# Reviewing a minibinder against copper resistance protein C

A phenylalanine on a short helical turn marks this site on copper resistance protein C from Pseudomonas syringae pv. tomato. Beside it runs a stretch of strands where small residues lie among long, charged ones. The starting design is a helical minibinder of 81 residues.

Target sequence: HPKLVSSTPAEGSEGAAPAKIELHFSENLVTQFSGAKLVMTAMPGMEHSPMAVKAAVSGGGDPKTMVITPASPLTAGTYKVDWRAVSSDTHPITGSVTFKVK

Starting binder sequence: SPETAEEFLARARRVIEKGMRELKEKGIFTKASLRRLRRRLLRELAGDDPKKRKLFDLLFANLAFQMAPEGQDFSGFNFNQ

Structure prediction before any mutation:
């Protein structure tokens, strides 16, 4: 079963807007069965219902890496990446990463 | 020559995406409508082939996850009901 090993930005981090988000998994992913979504859950001082953020999802050069590239620079706020990972064992695992942009 | 798994997935992807876009355009992207769409397309595309049925379900679940409208969460959704 694939496990999320690390991410950039890291879970719970706060920092500058990233140009891309990287998720690093314990196993090679099957691209066609794996994916991610980026949502904004808060603006500064105001939480809100999840709002979809336009982003492209691609494989990294490393088959264990999923890359999420926002279509436009991220504004200040709280973001969540919801991810679905499937390896050759065909067992889907889901999870999320939350980070803040200043 | 026989259709490869890759060729099947490419064909299935196009058909599933079209079906899911239609549900979104009609405002009926729900668990019930997805289960109905799955049953119809699974029969049409995979028939009784157990390998194709497994590949279809993996692809279908991922596309449902990716295409779900804002505020809906289908991650981990089970389509067997």
């Amino acid at each position: 079963h694939p496990k999320l090993v690390s991410s950039t930005p890291a879970e719970g981090s706060e920092g500058a807007a990233p140009a891309k988000i990287e998720l690093h998994f314990s196993e090679n992913l099957v691209t066609q069965f794996s994916g991610a979504k980026l949502v904004m859950t808060a603006m500064p001082g105001m939480e809100h219902s999840p709002m979809a953020v336009k982003a492209a999802v691609s494989g990294g050069g490393d088959p264990k890496t999923m890359v999420i590239t926002p279509a436009s620079p991220l504004t200040a706020g709280t973001y969540k990446v919801d991810w679905r990972a499937v390896s050759s064992d065909t067992h889907p695992i889901t999870g999320s990463v939350t980070f803040k942009v200043k | 020559s026989p259709e490869t798994a890759e060729e099947f997935l490419a064909r299935a992807r196009r058909v599933i995406e079209k079906g899911m876009r239609e549900l979104k355009e009609k405002g009926i992207f729900t668990k019930a409508s997805l289960r109905r769409l799955r049953r119809r397309l699974l029969r049409e595309l995979a028939g009784d082939d157990p390998k194709k049925r497994k590949l279809f379900d993996l692809l279908f679940a991922n596309l449902a996850f990716q295409m779900a409208p804002e505020g809906q969460d289908f991650s981990g959704f089970n389509f067997n009901q």

All structures and binding changes described here are computed, not measured.

At the start, binder L9 in helix 1 and L55, L58 and L59 in helix 3 gather around that phenylalanine, target F33. Binder N62 hydrogen-bonds to the backbone of target Q32 and S34, binder F65 lies across the strands, and the loop after helix 3 reaches target K37, M51, A52 and T94. Substitutions always refer to the binder, and each mutant is compared with the working design, the best one up to that point.

## 1. A61D + F65W + E70P

The short version for A61D + F65W + E70P: likely better binding. In helix 3, W65 covers the same target residues as F65 (G35, A36, K37, D82, W83 and R84) and keeps the backbone hydrogen bond to K37. Binder D61, like the alanine, only grazes target R84. In the loop, P70 trades target M51 for P50 while keeping A52.

The larger indole may fill its patch more fully, though no substitution is tested alone. The gain comes despite lost hydrogen bonds from binder K54 to target T90 and from binder A68 to target K37. This mutant becomes the working design.

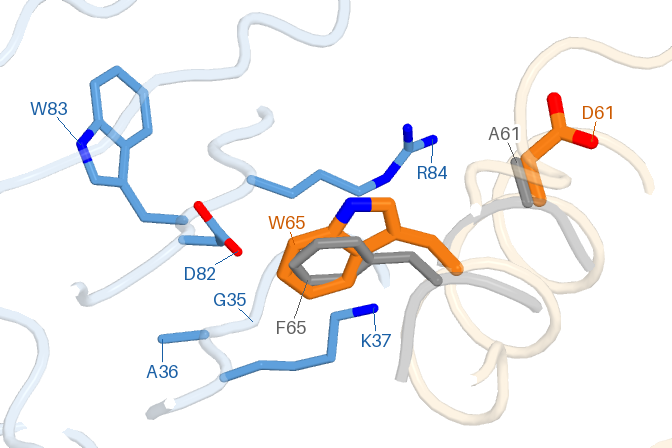
F65W and A61D with target G35, A36, K37, D82, W83 and R84, showing old side chains in gray, new ones in orange and target residues in blue. Here and below, any dashes link polar atoms that lie close in one sampled model; the description keeps to bonds found in a majority of the models.

## 2. A32E + L42R + D61A

The A32E + L42R + D61A mutant, built from the working design, is predicted to bind neither more strongly nor more weakly. Binder positions 32 and 42, in helix 2, make no lasting contact before or after. Alanine at 61 skims target R84 just as aspartate does, suggesting that the aspartate's charge contributes little. None of the three is kept.

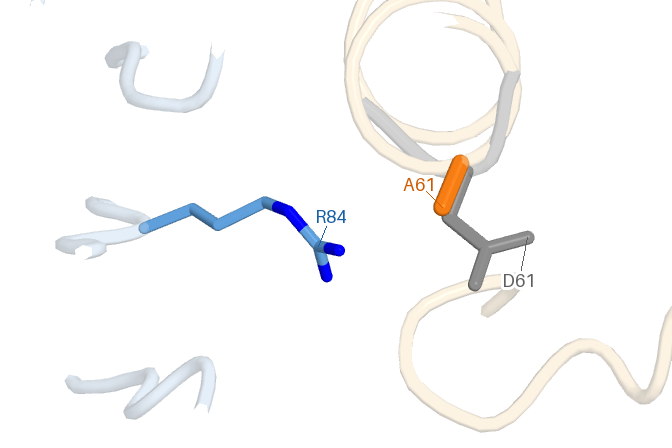
D61A beside target R84.

## 3. L42R

L42R alone is modelled as binding-neutral. Neither leucine nor arginine at this helix 2 position engages the target, which probably explains why the added charge is tolerated. Binder S75 settles against target T94 without evident benefit, and the working design keeps L42.

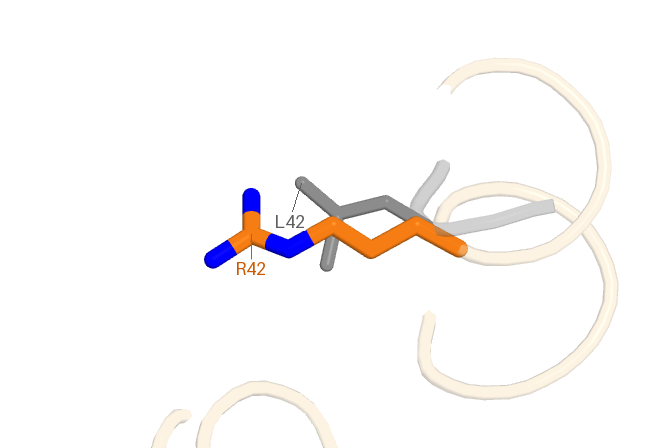
L42R, with no target residue near enough to draw.

## 4. R13F + N62T + W65Y

Carrying R13F + N62T + W65Y, the binder is predicted to hold the target far more weakly than the working design does. In helix 1, F13 loses the arginine's light touch on target Q32. Binder T62 gives up the hydrogen bonds to the backbone of target Q32 and S34 and bonds to R84 instead. Binder Y65 hydrogen-bonds to the backbone of target G35, A36 and D82, but no longer fits closely against A36 and D82.

Binder L9, L59 and P70 also slip off target Q32, F33 and P50, respectively. New polar contacts, including a salt bridge from binder D61 to target R84, apparently cannot repay the lost fit. The mutant is dropped.

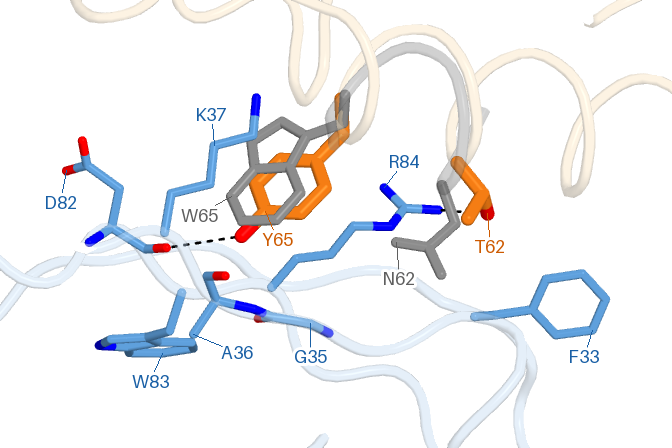
W65Y and N62T with target F33, G35, A36, K37, D82, W83 and R84.

## 5. A10R

For A10R, the short version is that binding is likely slightly better. At this helix 1 position, both alanine and arginine only brush target Q32, so the contacts do not explain the small gain. R10 joins the working design.

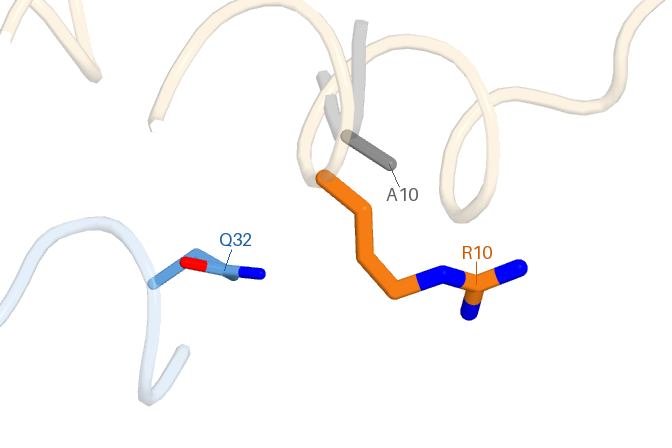
A10R beside target Q32.

## 6. I16M + G76S + F79L

Built from the updated working design, I16M + G76S + F79L is expected to be neither the stronger nor the weaker binder. Position 16 in helix 1 and loop positions 76 and 79 stay clear of the interface. Binder S75 gains a hydrogen bond to target R84, while binder N62 loosens against target S34. The substitutions are left behind.

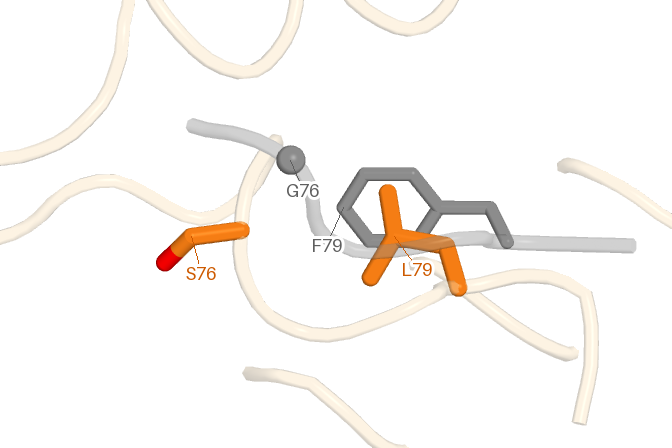
G76S and F79L, with no target residue in drawing range.

## 7. G19A + A32E + K51R

G19A + A32E + K51R is binding-neutral in the prediction. The substitutions fall in binder helices 1, 2 and 3, and none has a persistent partner on the target. Alanine generally suits a helix better than glycine, but no such benefit shows in the outcome. The working design stands.

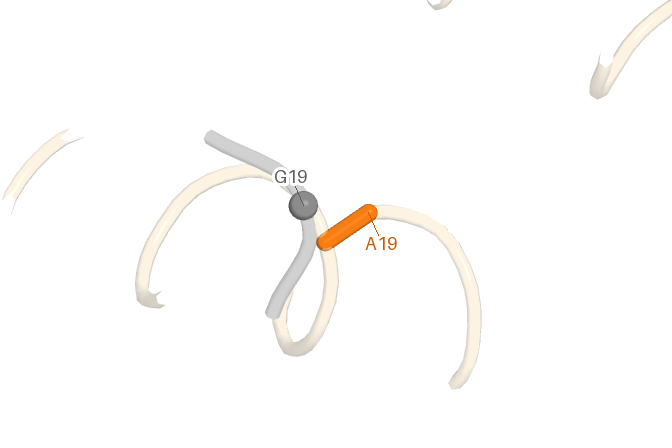
G19A, with no target residue close enough to show.

## 8. R36E + N62V + F79L

With R36E + N62V + F79L, the binder forms a weaker modelled interaction than the working design. Binder V62 rests against target F33, S34 and R84, but has no amide to reproduce the asparagine's hydrogen bonds. Binder L9 and L59 lose target Q32 and F33, as they do in the mutant containing T62.

Since binder positions 36 and 79 lie off the interface, valine is the likeliest cause. Like threonine, it branches close to the backbone and may sit awkwardly here. Nothing is carried forward.

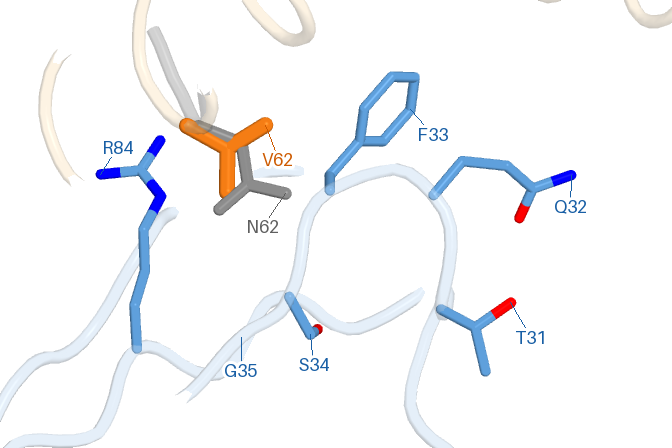
N62V with target T31, Q32, F33, S34, G35 and R84.

## 9. R10K + G19A + A68E

The short version for R10K + G19A + A68E: likely no change. In the binder loop, E68 turns a faint contact with target K37 into a salt bridge, and binder F79 comes to lie against target R84 and P92. In helix 1, K10 grazes target Q32 as arginine does, and A19 stays apart. An exposed ion pair often barely repays the cost of shedding water, which may apply here. The mutant is not adopted.

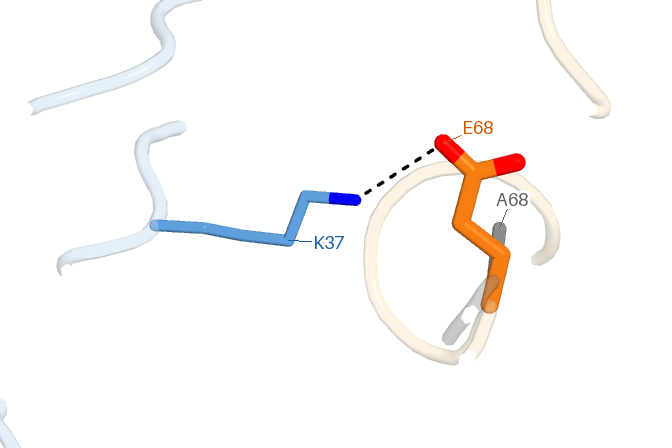
A68E beside target K37.

## 10. N62F

The N62F mutant is predicted to be neither stronger nor weaker than the working design. The ring forfeits the hydrogen bonds to the backbone of target Q32 and S34, but spreads over F33, S34 and G35. Binder L9 loses its contact with target Q32. Broader surface contact may offset the missing bonds, which are evidently not indispensable. The working design retains N62.

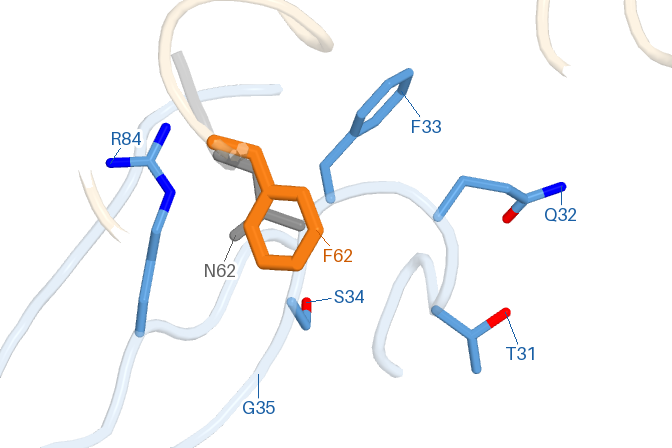
N62F with target T31, Q32, F33, S34, G35 and R84.

## 11. R40K + N62L + A68E

R40K + N62L + A68E is a predicted loss for binding. Binder L62 stays against target F33 and S34, with neither the asparagine's hydrogen bonds nor the phenylalanine's reach to target G35. Binder P70 also leaves target P50 and A52, while K40 in helix 2 has no regular contact.

These losses seem to outweigh the salt bridge from binder E68 to target K37 and new contacts from binder K54 and F74 to target T90 and D82. Leucine is the main suspect, since A68E also appears in a neutral mutant. All three are discarded.

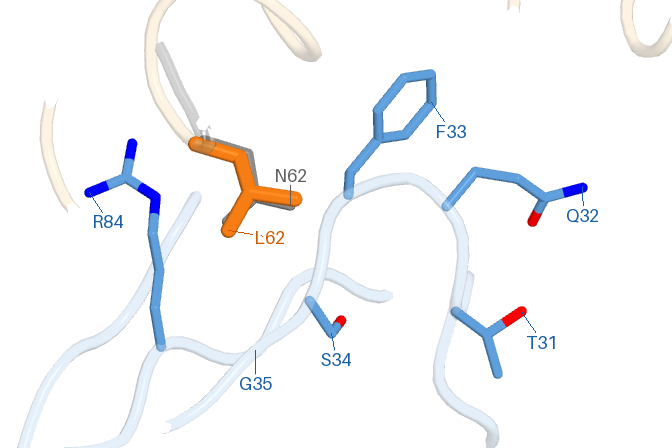
N62L with target T31, Q32, F33, S34, G35 and R84.

## 12. N62S + W65N + P70I

Carrying N62S + W65N + P70I, the binder has a far weaker computed interaction with the target. It cannot be placed reliably, so the new contacts are unknown. Serine shortens the side chain that reaches the backbone of target Q32 and S34, asparagine removes the broad ring over the strands, and isoleucine replaces the proline beside target P50 and A52. Any of these could contribute, and none is kept.

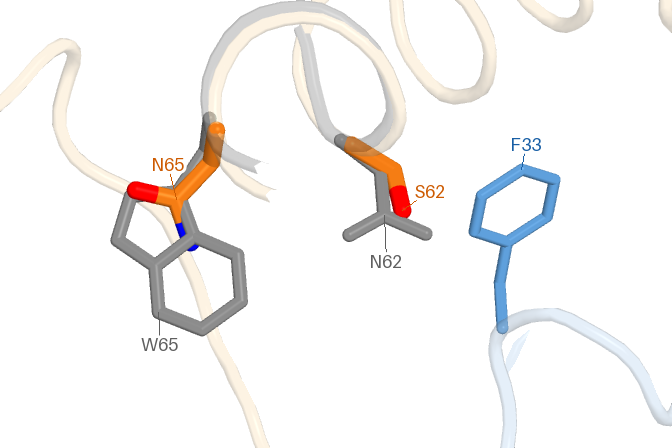
W65N and N62S near target F33, with the old binder laid onto the new pose.

## 13. L9Y + W65Y + S75E

In short, L9Y + W65Y + S75E likely binds far worse. No trustworthy arrangement of the complex emerges. Tyrosine may crowd the spot where binder L9 meets target Q32 and F33, and E75 adds charge to the loop near target T94. W65Y again accompanies a large loss, hinting that a phenol cannot stand in for the indole, although neither mutant isolates it. The working design is unchanged.

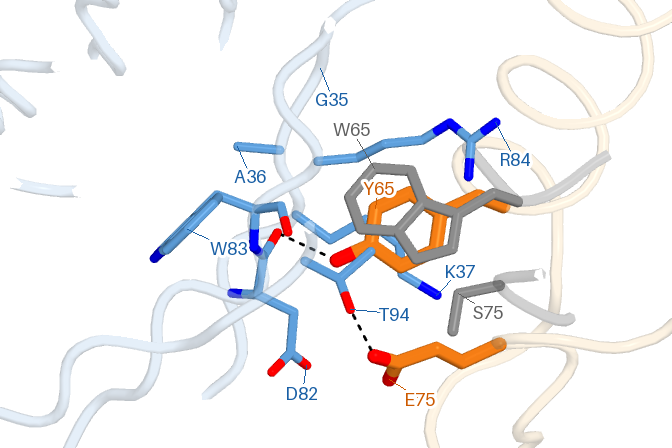
W65Y and S75E with target G35, A36, K37, D82, W83, R84 and T94.

## 14. L9N + W65D + S75Q

Made from the working design, L9N + W65D + S75Q is predicted to be by far the weaker binder. Its placement is too uncertain to read contacts from. Small polar groups replace both the leucine beside target F33 and the tryptophan over the strands, plausibly stripping nonpolar contact from both patches. The replaced serine has only a glancing contact with target T94. This mutant is set aside.

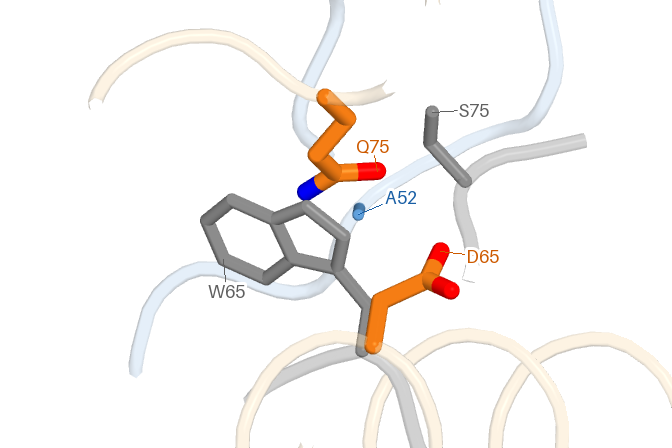
W65D and S75Q with target A52, the old binder overlaid on the new pose.

## 15. W65I

W65I is a large loss for predicted binding. This single substitution leaves the binder without a dependable position on the target. Isoleucine is hydrophobic, so that property alone is not enough. The inference is that the surface over target G35 and A36, bordered by K37, D82, W83 and R84, suits a broad, flat ring. W65 stays.

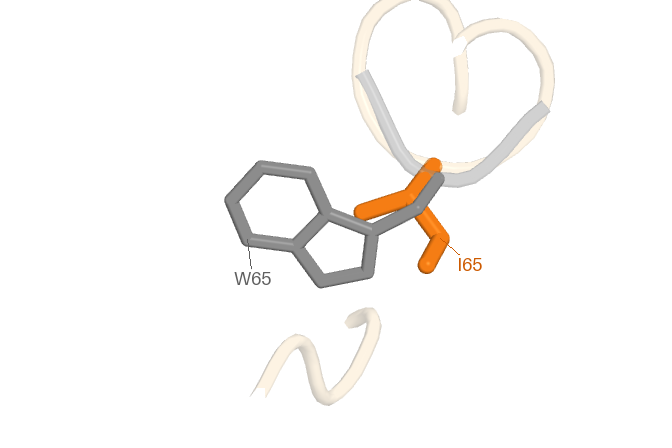
W65I, with the old binder overlaid on the new pose and no target residue near enough to draw.

## 16. Q66E + P70A + S75E

With Q66E + P70A + S75E, the binder's expected interaction is far weaker than that of the working design. In helix 3, E66 lightly touches target S34, G35 and K37, where glutamine skims G35, A36 and K37. In the loop, A70 keeps target P50 but loses A52, and E75 remains marginal at T94.

Farther away, binder L59 leaves target F33, and binder N62 loses its hydrogen bonds to the target backbone. Helix 3 may be seated differently, but no one substitution can be blamed. None is retained.

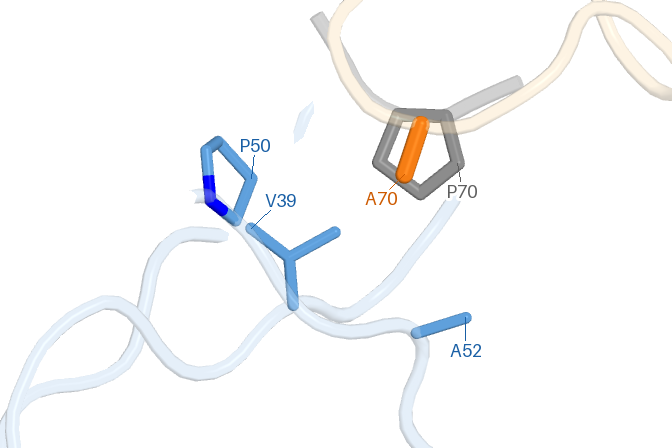
P70A with target V39, P50 and A52.

## 17. R13Q + L55R + D61Q

The short version for R13Q + L55R + D61Q: likely worse binding. In the current working design, R13 hydrogen-bonds to target Q32, and the shorter glutamine loses that link. In helix 3, R55 makes fuller contact with target F33 than leucine does, and Q61 gains a hydrogen bond to target R84. The lost link, or the cost of a charge among the leucines around target F33, may outweigh these additions. The mutant goes no further.

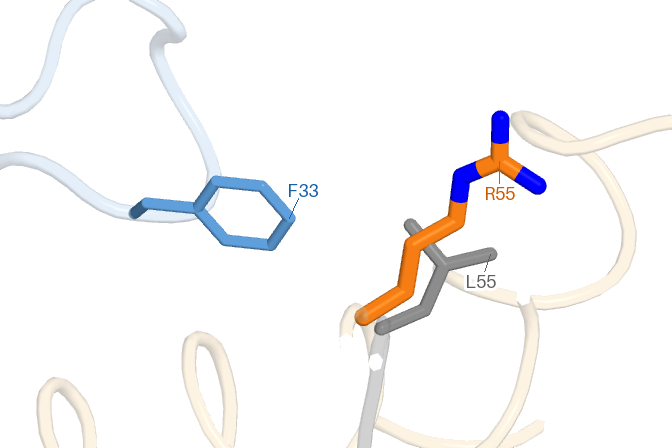
L55R beside target F33.

## 18. A32E + D61E + G76N

The A32E + D61E + G76N mutant, built from the working design, is modelled as the slightly stronger binder. Glutamate is one methylene longer than aspartate, and binder E61 forms a salt bridge with target R84, which D61 only grazes. E32 in helix 2 and N76 in the loop remain off the interface. The bridge is a plausible source of the gain, though it is not tested alone. All three enter the working design.

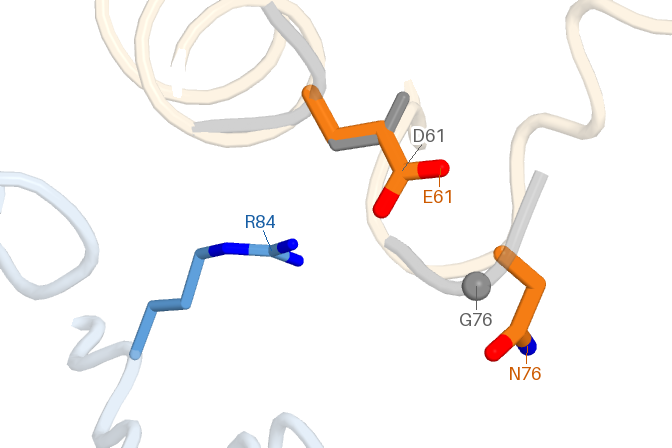
D61E and G76N with target R84.

## 19. E61R + N62Q + P70E

E61R + N62Q + P70E is a slight predicted gain for binding. Binder R61 gives up the salt bridge and scarcely meets target R84. Binder Q62 now hydrogen-bonds to that arginine in place of the backbone of target Q32 and S34, while staying against F33 and S34. In the loop, E70 holds target P50 but not A52.

The longer amide may compensate for the lost bridge, but the contacts do not clearly explain a net gain. All three substitutions are kept.

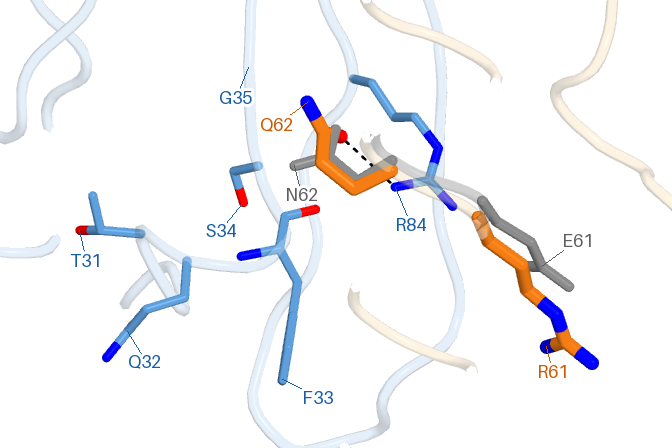
N62Q and E61R with target T31, Q32, F33, S34, G35 and R84.

## The resulting design

Mutant 19 is the best design overall and is predicted to bind far better than the starting one. Its net substitutions are A10R + A32E + A61R + N62Q + F65W + G76N, with position 70 back at glutamate.

Final binder sequence: SPETAEEFLRRARRVIEKGMRELKEKGIFTKESLRRLRRRLLRELAGDDPKKRKLFDLLFRQLAWQMAPEGQDFSNFNFNQ

Its interface is modelled with confidence. Binder L9, L58, L59 and Q62 surround target F33, while binder W65 covers the strands. Binder R13 and Q66 hydrogen-bond to the backbone of target Q32 and A36, respectively.

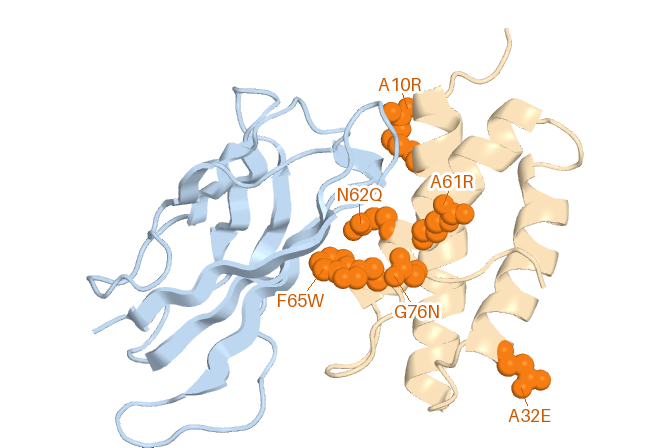
The final complex, with the target in pale blue, the binder in pale orange and side chains that differ from the start as orange spheres.

## What this target wants from a binder

The predictions favor a broad, largely nonpolar aromatic ring at binder position 65, over target G35 and A36 and against K37 and R84. Tryptophan is present in the best designs, and phenylalanine covers the same patch. Isoleucine alone causes a large predicted loss, and every combination containing tyrosine, asparagine or aspartate there does too.

Around target F33, the favored designs keep leucines at binder positions 9, 55, 58 and 59, with binder R13 within reach of target Q32. Binder position 62 accepts an amide, asparagine or glutamine, and tolerates phenylalanine. Threonine, valine, leucine and serine there appear only in combinations predicted to bind more weakly.

Salt bridges seem optional: binder position 61 carries either charge in improved designs, and a bridge to target K37 brings no evident gain. Substitutions off the interface, including those in helix 2, appear to offer little. The predictions favor leaving the nonpolar contacts intact, and avoiding both a small side chain at binder position 65 and combinations such as Q66E + P70A + S75E that loosen helix 3 from the region around target F33.